The target is a DUF2141 domain-containing protein from Sphingomonadaceae, and the binder is a helical minibinder of 67 residues.

Target sequence: MKAGGAALLAGMMALTGAAPTDLPQPLSIDLLGLRSERGQVLICVTRRPDHFPDCRDDPEKRHFSVPAKGGDVALGLVDPGNYAIAIIHDENGNGRLDTFVGIPREGVGFSRNPALRFGAPSFRSASFPIAASAVEQDVRLKYFL

Starting binder: SEEELVERTTKRLKKAMEEEDAKGNLPSNEFLRKHPEKVIKFFEKKHGFTKEELEAVFRFFASWAKN

Structure prediction before any mutation:
Amino acid sequence: MKAGGAALLAGMMALTGAAPTDLPQPLSIDLLGLRSERGQVLICVTRRPDHFPDCRDDPEKRHFSVPAKGGDVALGLVDPGNYAIAIIHDENGNGRLDTFVGIPREGVGFSRNPALRFGAPSFRSASFPIAASAVEQDVRLKYFL
Amino acid sequence: SEEELVERTTKRLKKAMEEEDAKGNLPSNEFLRKHPEKVIKFFEKKHGFTKEELEAVFRFFASWAKN
Repeated sequence: MKAGGAALLAGMMALTGAAPTDLPQPLSIDLLGLRSERGQVLICVTRRPDHFPDCRDDPEKRHFSVPAKGGDVALGLVDPGNYAIAIIHDENGNGRLDTFVGIPREGVGFSRNPALRFGAPSFRSASFPIAASAVEQDVRLKYFL
Repeated sequence: SEEELVERTTKRLKKAMEEEDAKGNLPSNEFLRKHPEKVIKFFEKKHGFTKEELEAVFRFFASWAKN
């Protein structure tokens, strides 16, 4: 009948050996290329493309403010999913991205460090999976001004 | 191309902005955000930018919050 059914179940059990994918996993970033230690770094973590890069209205409310020091930042446990991270070096501490004629005056960074060719990256270009293990994203700040 | 224009203009704006900042002439970030047209006019007149250059930069970077 389904001798292959027993093999399929064994194969599915081996594939579901990554079954702890419903368990939350540690997420962290490594902040690289800050030009100063002034102010703070604002971090948005979202799995919703319509809340990238600005996640302030994301119902999951994964936005953070940390001191502007380089290196590792722990972002806690997050549920499995496809996430993107957007980062602002808020050098004057006013809680927003300051611009000069639309140009960001402050550093910006994104997960996966996509090429910034005069435009914000898409969610897809910055997205990475969180599944069965901890994830760390190296994020390099870019300054236009 | 427009990308080349924006790139060149951004570099020139950076230099002009730094020059004005060193003189204490840059307005607050809130003013810059709320009144980009006044800032455009200032730099057009003071630093010899064309309106087309400054508007191209503004339009190009306005998309940052949407994507």

The target's site is mostly loops. One carries the hydrophobic F100, V101, I103 and P104, flanked by D98 and R105. Another includes R117 through A120, while strand residues V108 and F110 and the terminal F144 and L145 add nonpolar surface.

All structures and outcomes here are computed rather than measured, with each effect judged by comparing predicted interfaces. Each candidate is built from the best design so far, called the reference, and compared with it. Replacements are always in the binder.

## Position 60

If F60->E goes into the binder, is the complex more or less stable?

Prediction: Far more stable. The helix 4 phenylalanine lies against target R117 and F118, and glutamate keeps only the F118 contact. Elsewhere, binder E7 gains a salt bridge to target R117, and binder W64 a hydrogen bond to the target's F118 backbone. Removing the ring may let this loop settle better. This candidate becomes the reference.

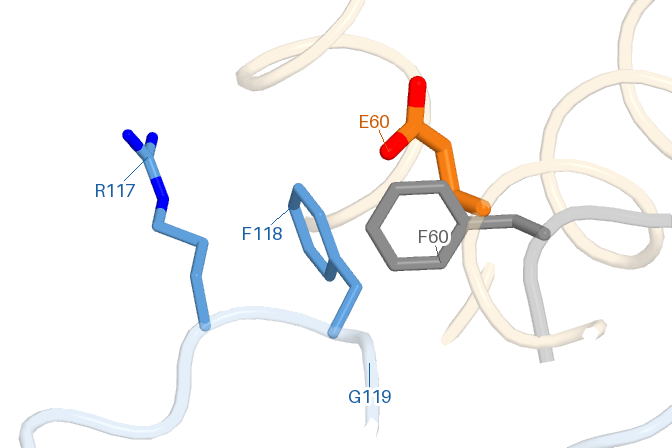
F60->E beside target R117, F118 and G119, with the old side chain gray, the new one orange and target residues blue. Here and below, any dashes link polar atoms that lie close in one sampled model; the text follows the consensus of the predictions, so the two can differ.

## Positions 43 and 64

With F43->D/W64->Y, does the binder hold the target more firmly?

Prediction: No, far less firmly. Aspartate in helix 3 gives up phenylalanine's contact with target F100. Tyrosine in helix 4 keeps tryptophan's hydrogen bond and most of its neighbors, but no longer reaches target F110. Either loss of nonpolar contact could be responsible.

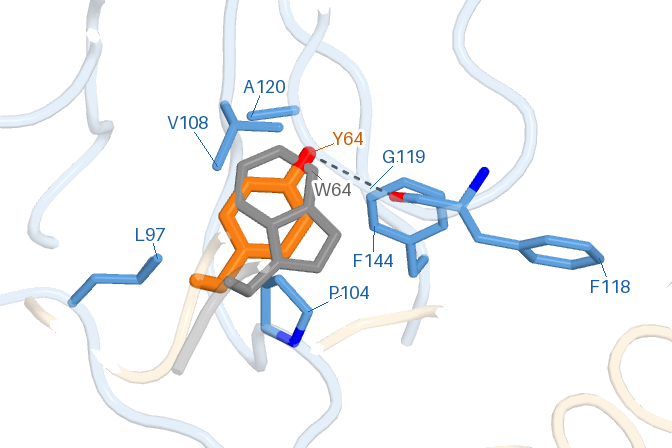
W64->Y among target L97, P104, V108, F118 and F144.

## Position 58

Is F58->L expected to raise or lower binding?

Prediction: Raise it, most likely. Leucine in helix 4 stays against target V101 but drops the ring's contact with target G102. A smaller hydrophobic group may fit more easily, though the contacts alone do not explain the gain. L58 is carried forward.

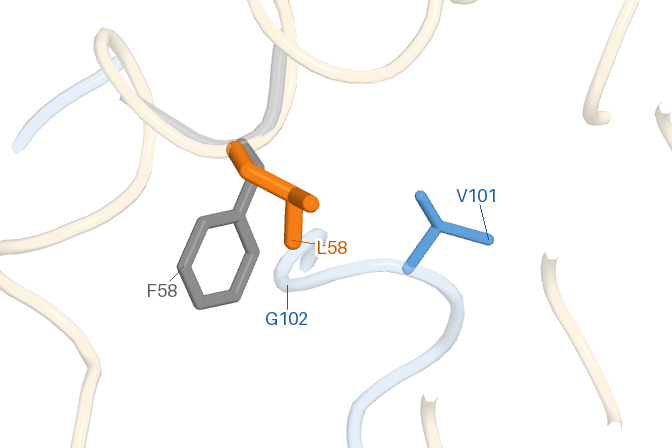
F58->L beside target V101 and G102.

## Position 3

Would one anticipate weaker binding with E3->D?

Prediction: No, comparable binding is anticipated. Both acids, early in helix 1, form a salt bridge with target R117 and touch F118, so the shorter reach seems sufficient. The reference keeps E3.

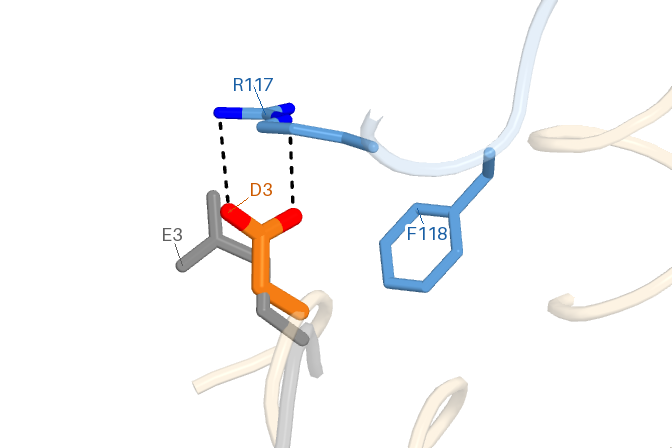
E3->D beside target R117 and F118.

## Positions 63 and 64

Which binds more tightly, S63->T/W64->E or the reference?

Prediction: The reference, by a wide margin. Threonine loses serine's hydrogen bond to the target's A120 backbone. Tryptophan nestles among target L97, P104, V108, F110, G119, A120 and F144, whereas glutamate only grazes A120. A charge probably suits this nonpolar pocket poorly, though both replacements may contribute.

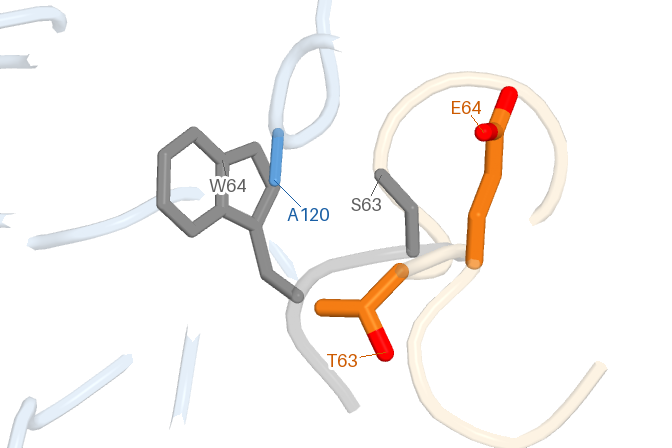
S63->T/W64->E near target A120, with the old binder laid onto the new pose.

## Position 13

If L13->T goes in, is the complex more or less stable?

Prediction: Far less stable. The helix 1 leucine rests against target F100 and V101. Threonine keeps F100 but trades V101 for target I103 and L145, while binder M17 and V57 pick up target R105 and V101, respectively. These new contacts apparently cannot make up for leucine's hydrophobic bulk.

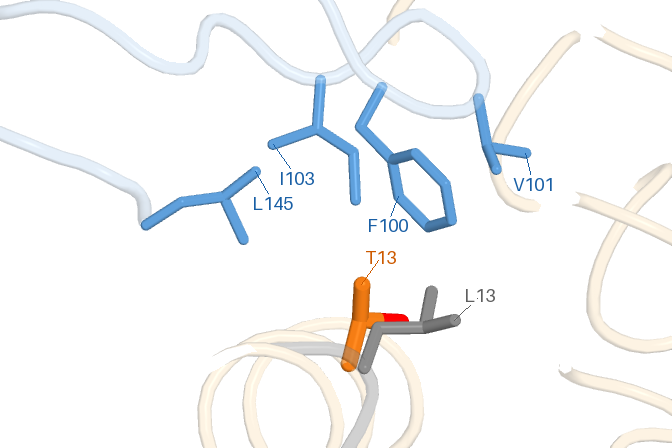
L13->T with target F100, V101, I103 and L145.

## Positions 10 and 60

Does T10->V/E60->N give the binder a firmer hold?

Prediction: No, about as firm as before. Valine in helix 1 meets target I103 as threonine does, and asparagine keeps glutamate's contact with target F118. Unless the effects cancel, position 60 seems not to need a negative charge. Neither replacement is kept.

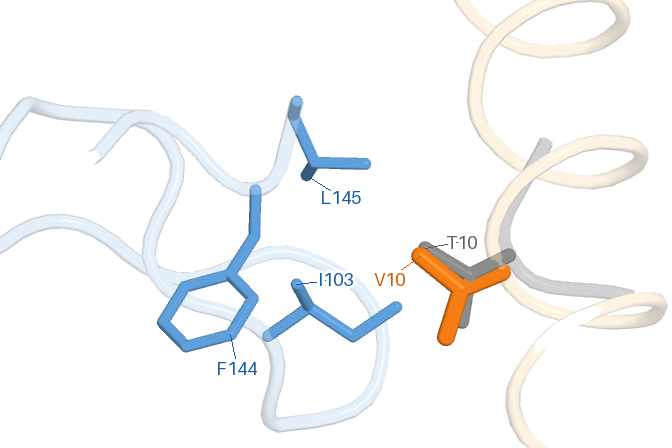
T10->V with target I103, F144 and L145.

## Position 3 again

Should E3->A raise or lower binding?

Prediction: Neither; binding likely stays unchanged. Alanine still touches target F118 but cannot form the salt bridge with R117. That pairing seems to add little, perhaps because water competes for both charges. E3 stays.

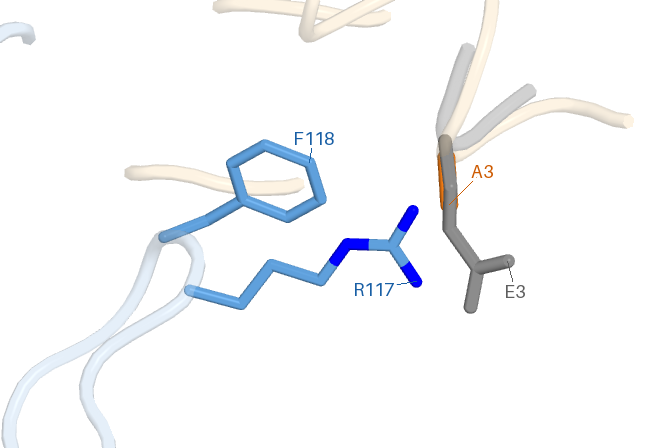
E3->A beside target R117 and F118.

## Positions 15 and 40

Would one expect K15->V/I40->A to bind less well than the reference?

Prediction: No, better binding is expected. Position 15 in helix 1 has no lasting target contact in either form, and position 40 in helix 3 only brushes target V101 before and after. Binder P36 now meets V101, while binder N29 loses its hydrogen bond to target D98. The helices may sit a little differently, but the contacts offer no clear cause, and neither replacement can be credited alone. Both enter the reference.

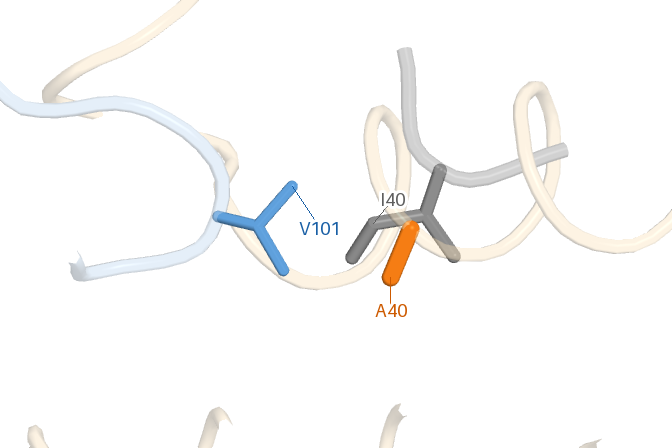
I40->A near target V101.

## Positions 10 and 32

Between T10->V/L32->H and the reference, which binds more tightly?

Prediction: Neither; they look equivalent. Valine again preserves the contact with target I103. In helix 2, leucine skims target T99, F100 and R105, whereas histidine leans on F100. Binder N29 regains its hydrogen bond to target D98, with no evident net benefit. The reference stands.

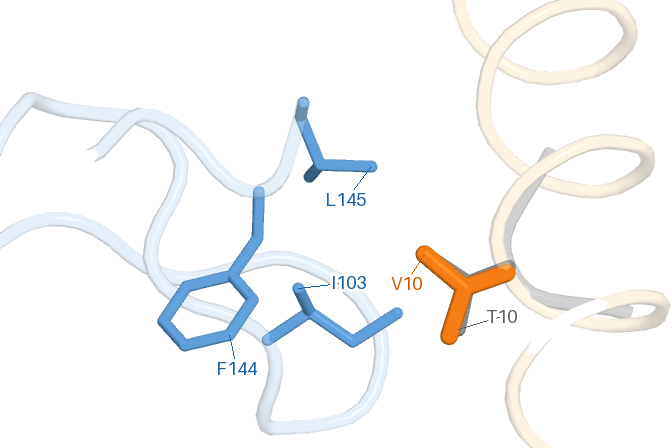
T10->V near target I103, F144 and L145.

## Position 57

Does V57->M make the complex more or less stable?

Prediction: Less stable. Both side chains reach target I103 from helix 4, but with methionine present, binder T10 loses its own contact with I103. The longer chain may crowd the spot where the two helices meet the target.

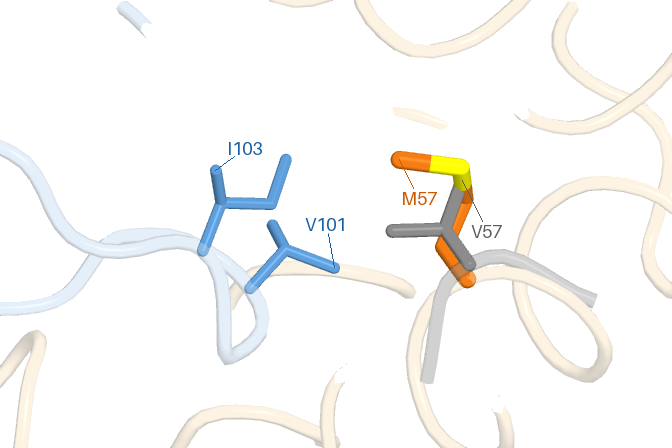
V57->M beside target V101 and I103.

## Positions 15 and 64

With V15->A/W64->F, is the target held more firmly?

Prediction: No, less firmly. Position 15 still makes no regular contact with the target. Phenylalanine occupies tryptophan's pocket but has no ring NH to donate to the target's F118 backbone. The missing bond and smaller ring plausibly explain the drop, although an indirect effect of alanine remains possible.

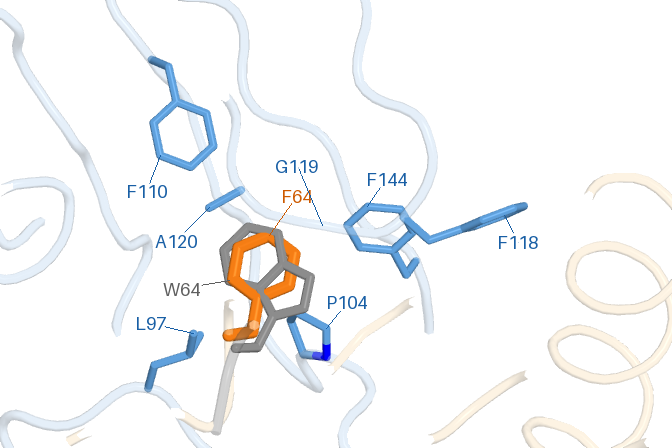
W64->F among target L97, P104, F110, F118 and F144.

## Positions 13 and 63

Is L13->S/S63->T likely to raise or lower binding?

Prediction: Lower it greatly. This candidate cannot be placed reliably on the target, so its contacts are unknown. In the reference, L13 meets target F100 and V101, and S63 bonds to the target's A120 backbone. Disturbing either could matter, and the result with threonine at 13 makes a small polar residue there a likely contributor.

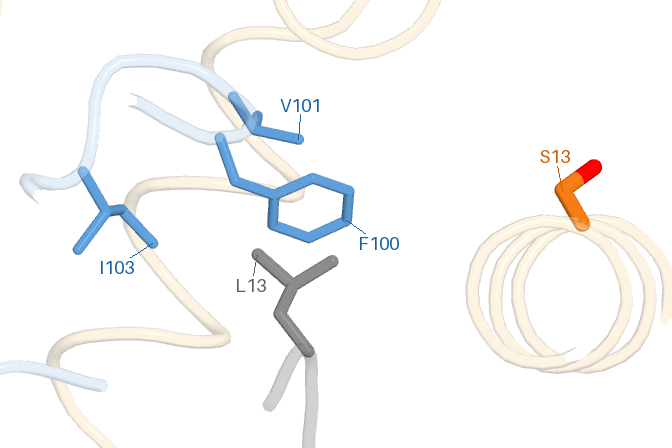
L13->S near target F100, V101 and I103, with the variant laid onto the earlier design's pose.

## Position 29

Would one anticipate N29->R binding less well?

Prediction: No, about equally well. The helix 2 asparagine touches target D98 and hydrogen-bonds to target R105. Arginine forms a salt bridge with D98 but loses that hydrogen bond and brings its positive charge near R105. Attraction and repulsion may cancel, and N29 stays.

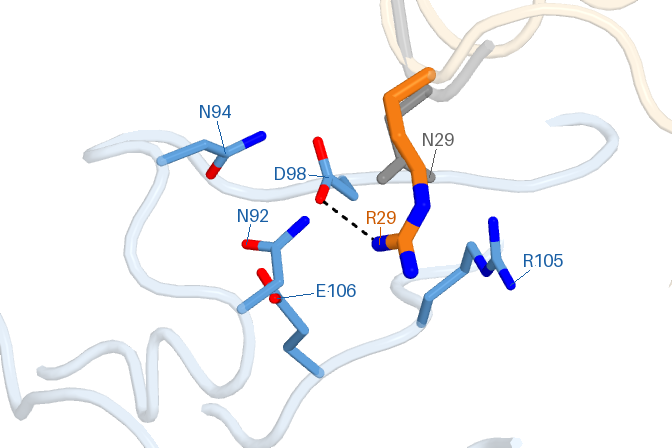
N29->R with target N92, N94, D98, R105 and E106.

## Position 32

Which is the tighter binder, L32->N or the reference?

Prediction: Neither; they come out alike. Asparagine keeps leucine's faint contacts with target T99 and F100, though not R105, and binder N29 again bonds to target D98. This position seems peripheral enough to tolerate polar side chains. The reference retains L32.

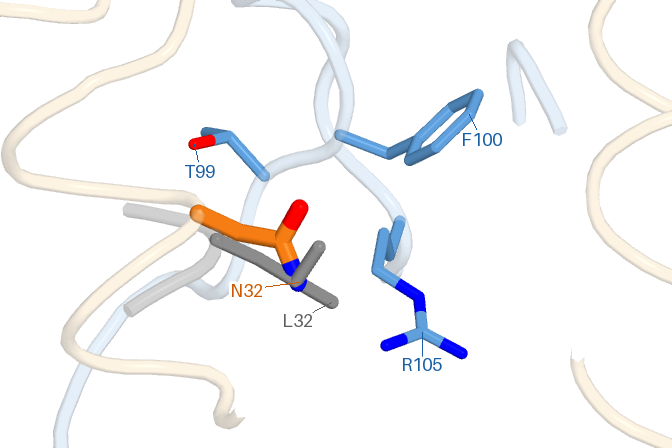
L32->N near target T99, F100 and R105.

## Position 63

If S63->L goes into the binder, does the complex gain or lose stability?

Prediction: It loses a great deal. Serine's hydrogen bond to the target's A120 backbone gives way to a glancing touch from leucine. With no other replacement involved, this suggests that the position needs the hydroxyl, the small size or both.

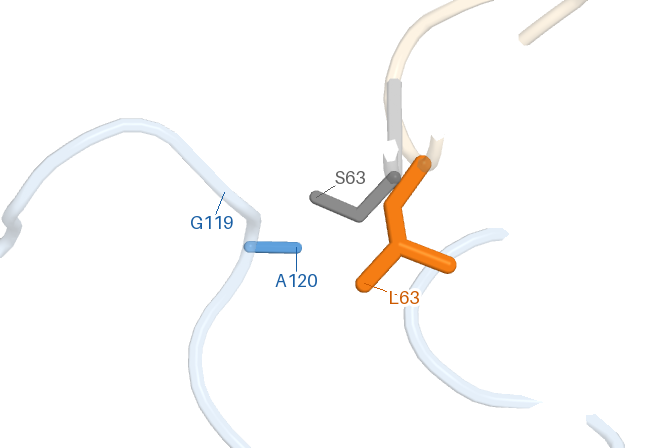
S63->L beside target G119 and A120.

## Position 10

Does T10->I let the binder grip more firmly?

Prediction: No, about as firmly as before. Isoleucine keeps threonine's contact with target I103 and also reaches target F118, apparently to little effect. All the beta-branched side chains seem acceptable here, and T10 stays.

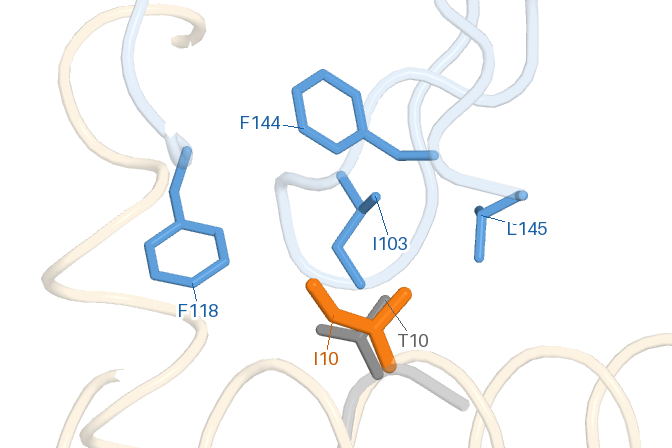
T10->I with target I103, F118, F144 and L145.

## What the target wants

The best design carries K15->V/I40->A/F58->L/F60->E. Its interface is modelled with confidence, and it is predicted to bind far better than the starting binder.

Final binder: SEEELVERTTKRLKVAMEEEDAKGNLPSNEFLRKHPEKVAKFFEKKHGFTKEELEAVLREFASWAKN

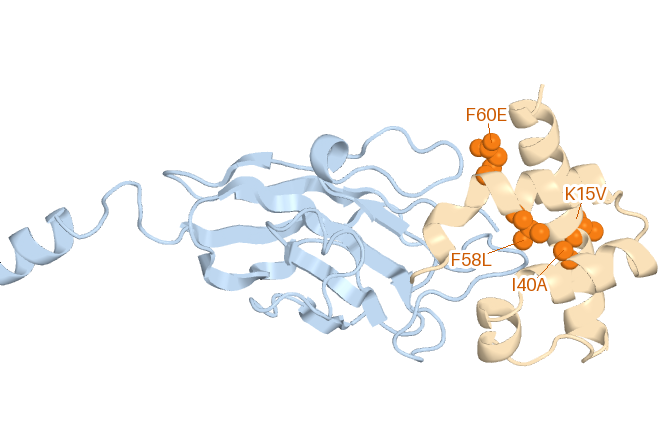
The whole final complex, with the target pale blue, the binder pale orange and side chains that differ from the start as orange spheres.

The predictions favor a binder that combines hydrophobic fit with hydrogen bonds to the target's loop backbone. On helix 4, they favor tryptophan at 64 to fill the nonpolar pocket and bond to target F118, and serine at 63 to bond to target A120. Leucine at 13 covers target F100 and V101. Binder F43 and F61 also lie against that hydrophobic loop, though F43 is changed only in a pair and F61 is untested.

Nearby, the predictions prefer moderate size: valine over methionine at 57, leucine over phenylalanine at 58, and a polar side chain over phenylalanine at 60. Binder V15 and A40 are favored as a pair. Positions 3, 10, 29 and 32 accept the replacements tried, and removing a salt bridge at 3 or adding one at 29 changes little. The changes to avoid, as modelled, are a small polar residue at 13, a bulky one at 63, and acids in place of the aromatic rings at 43 and 64.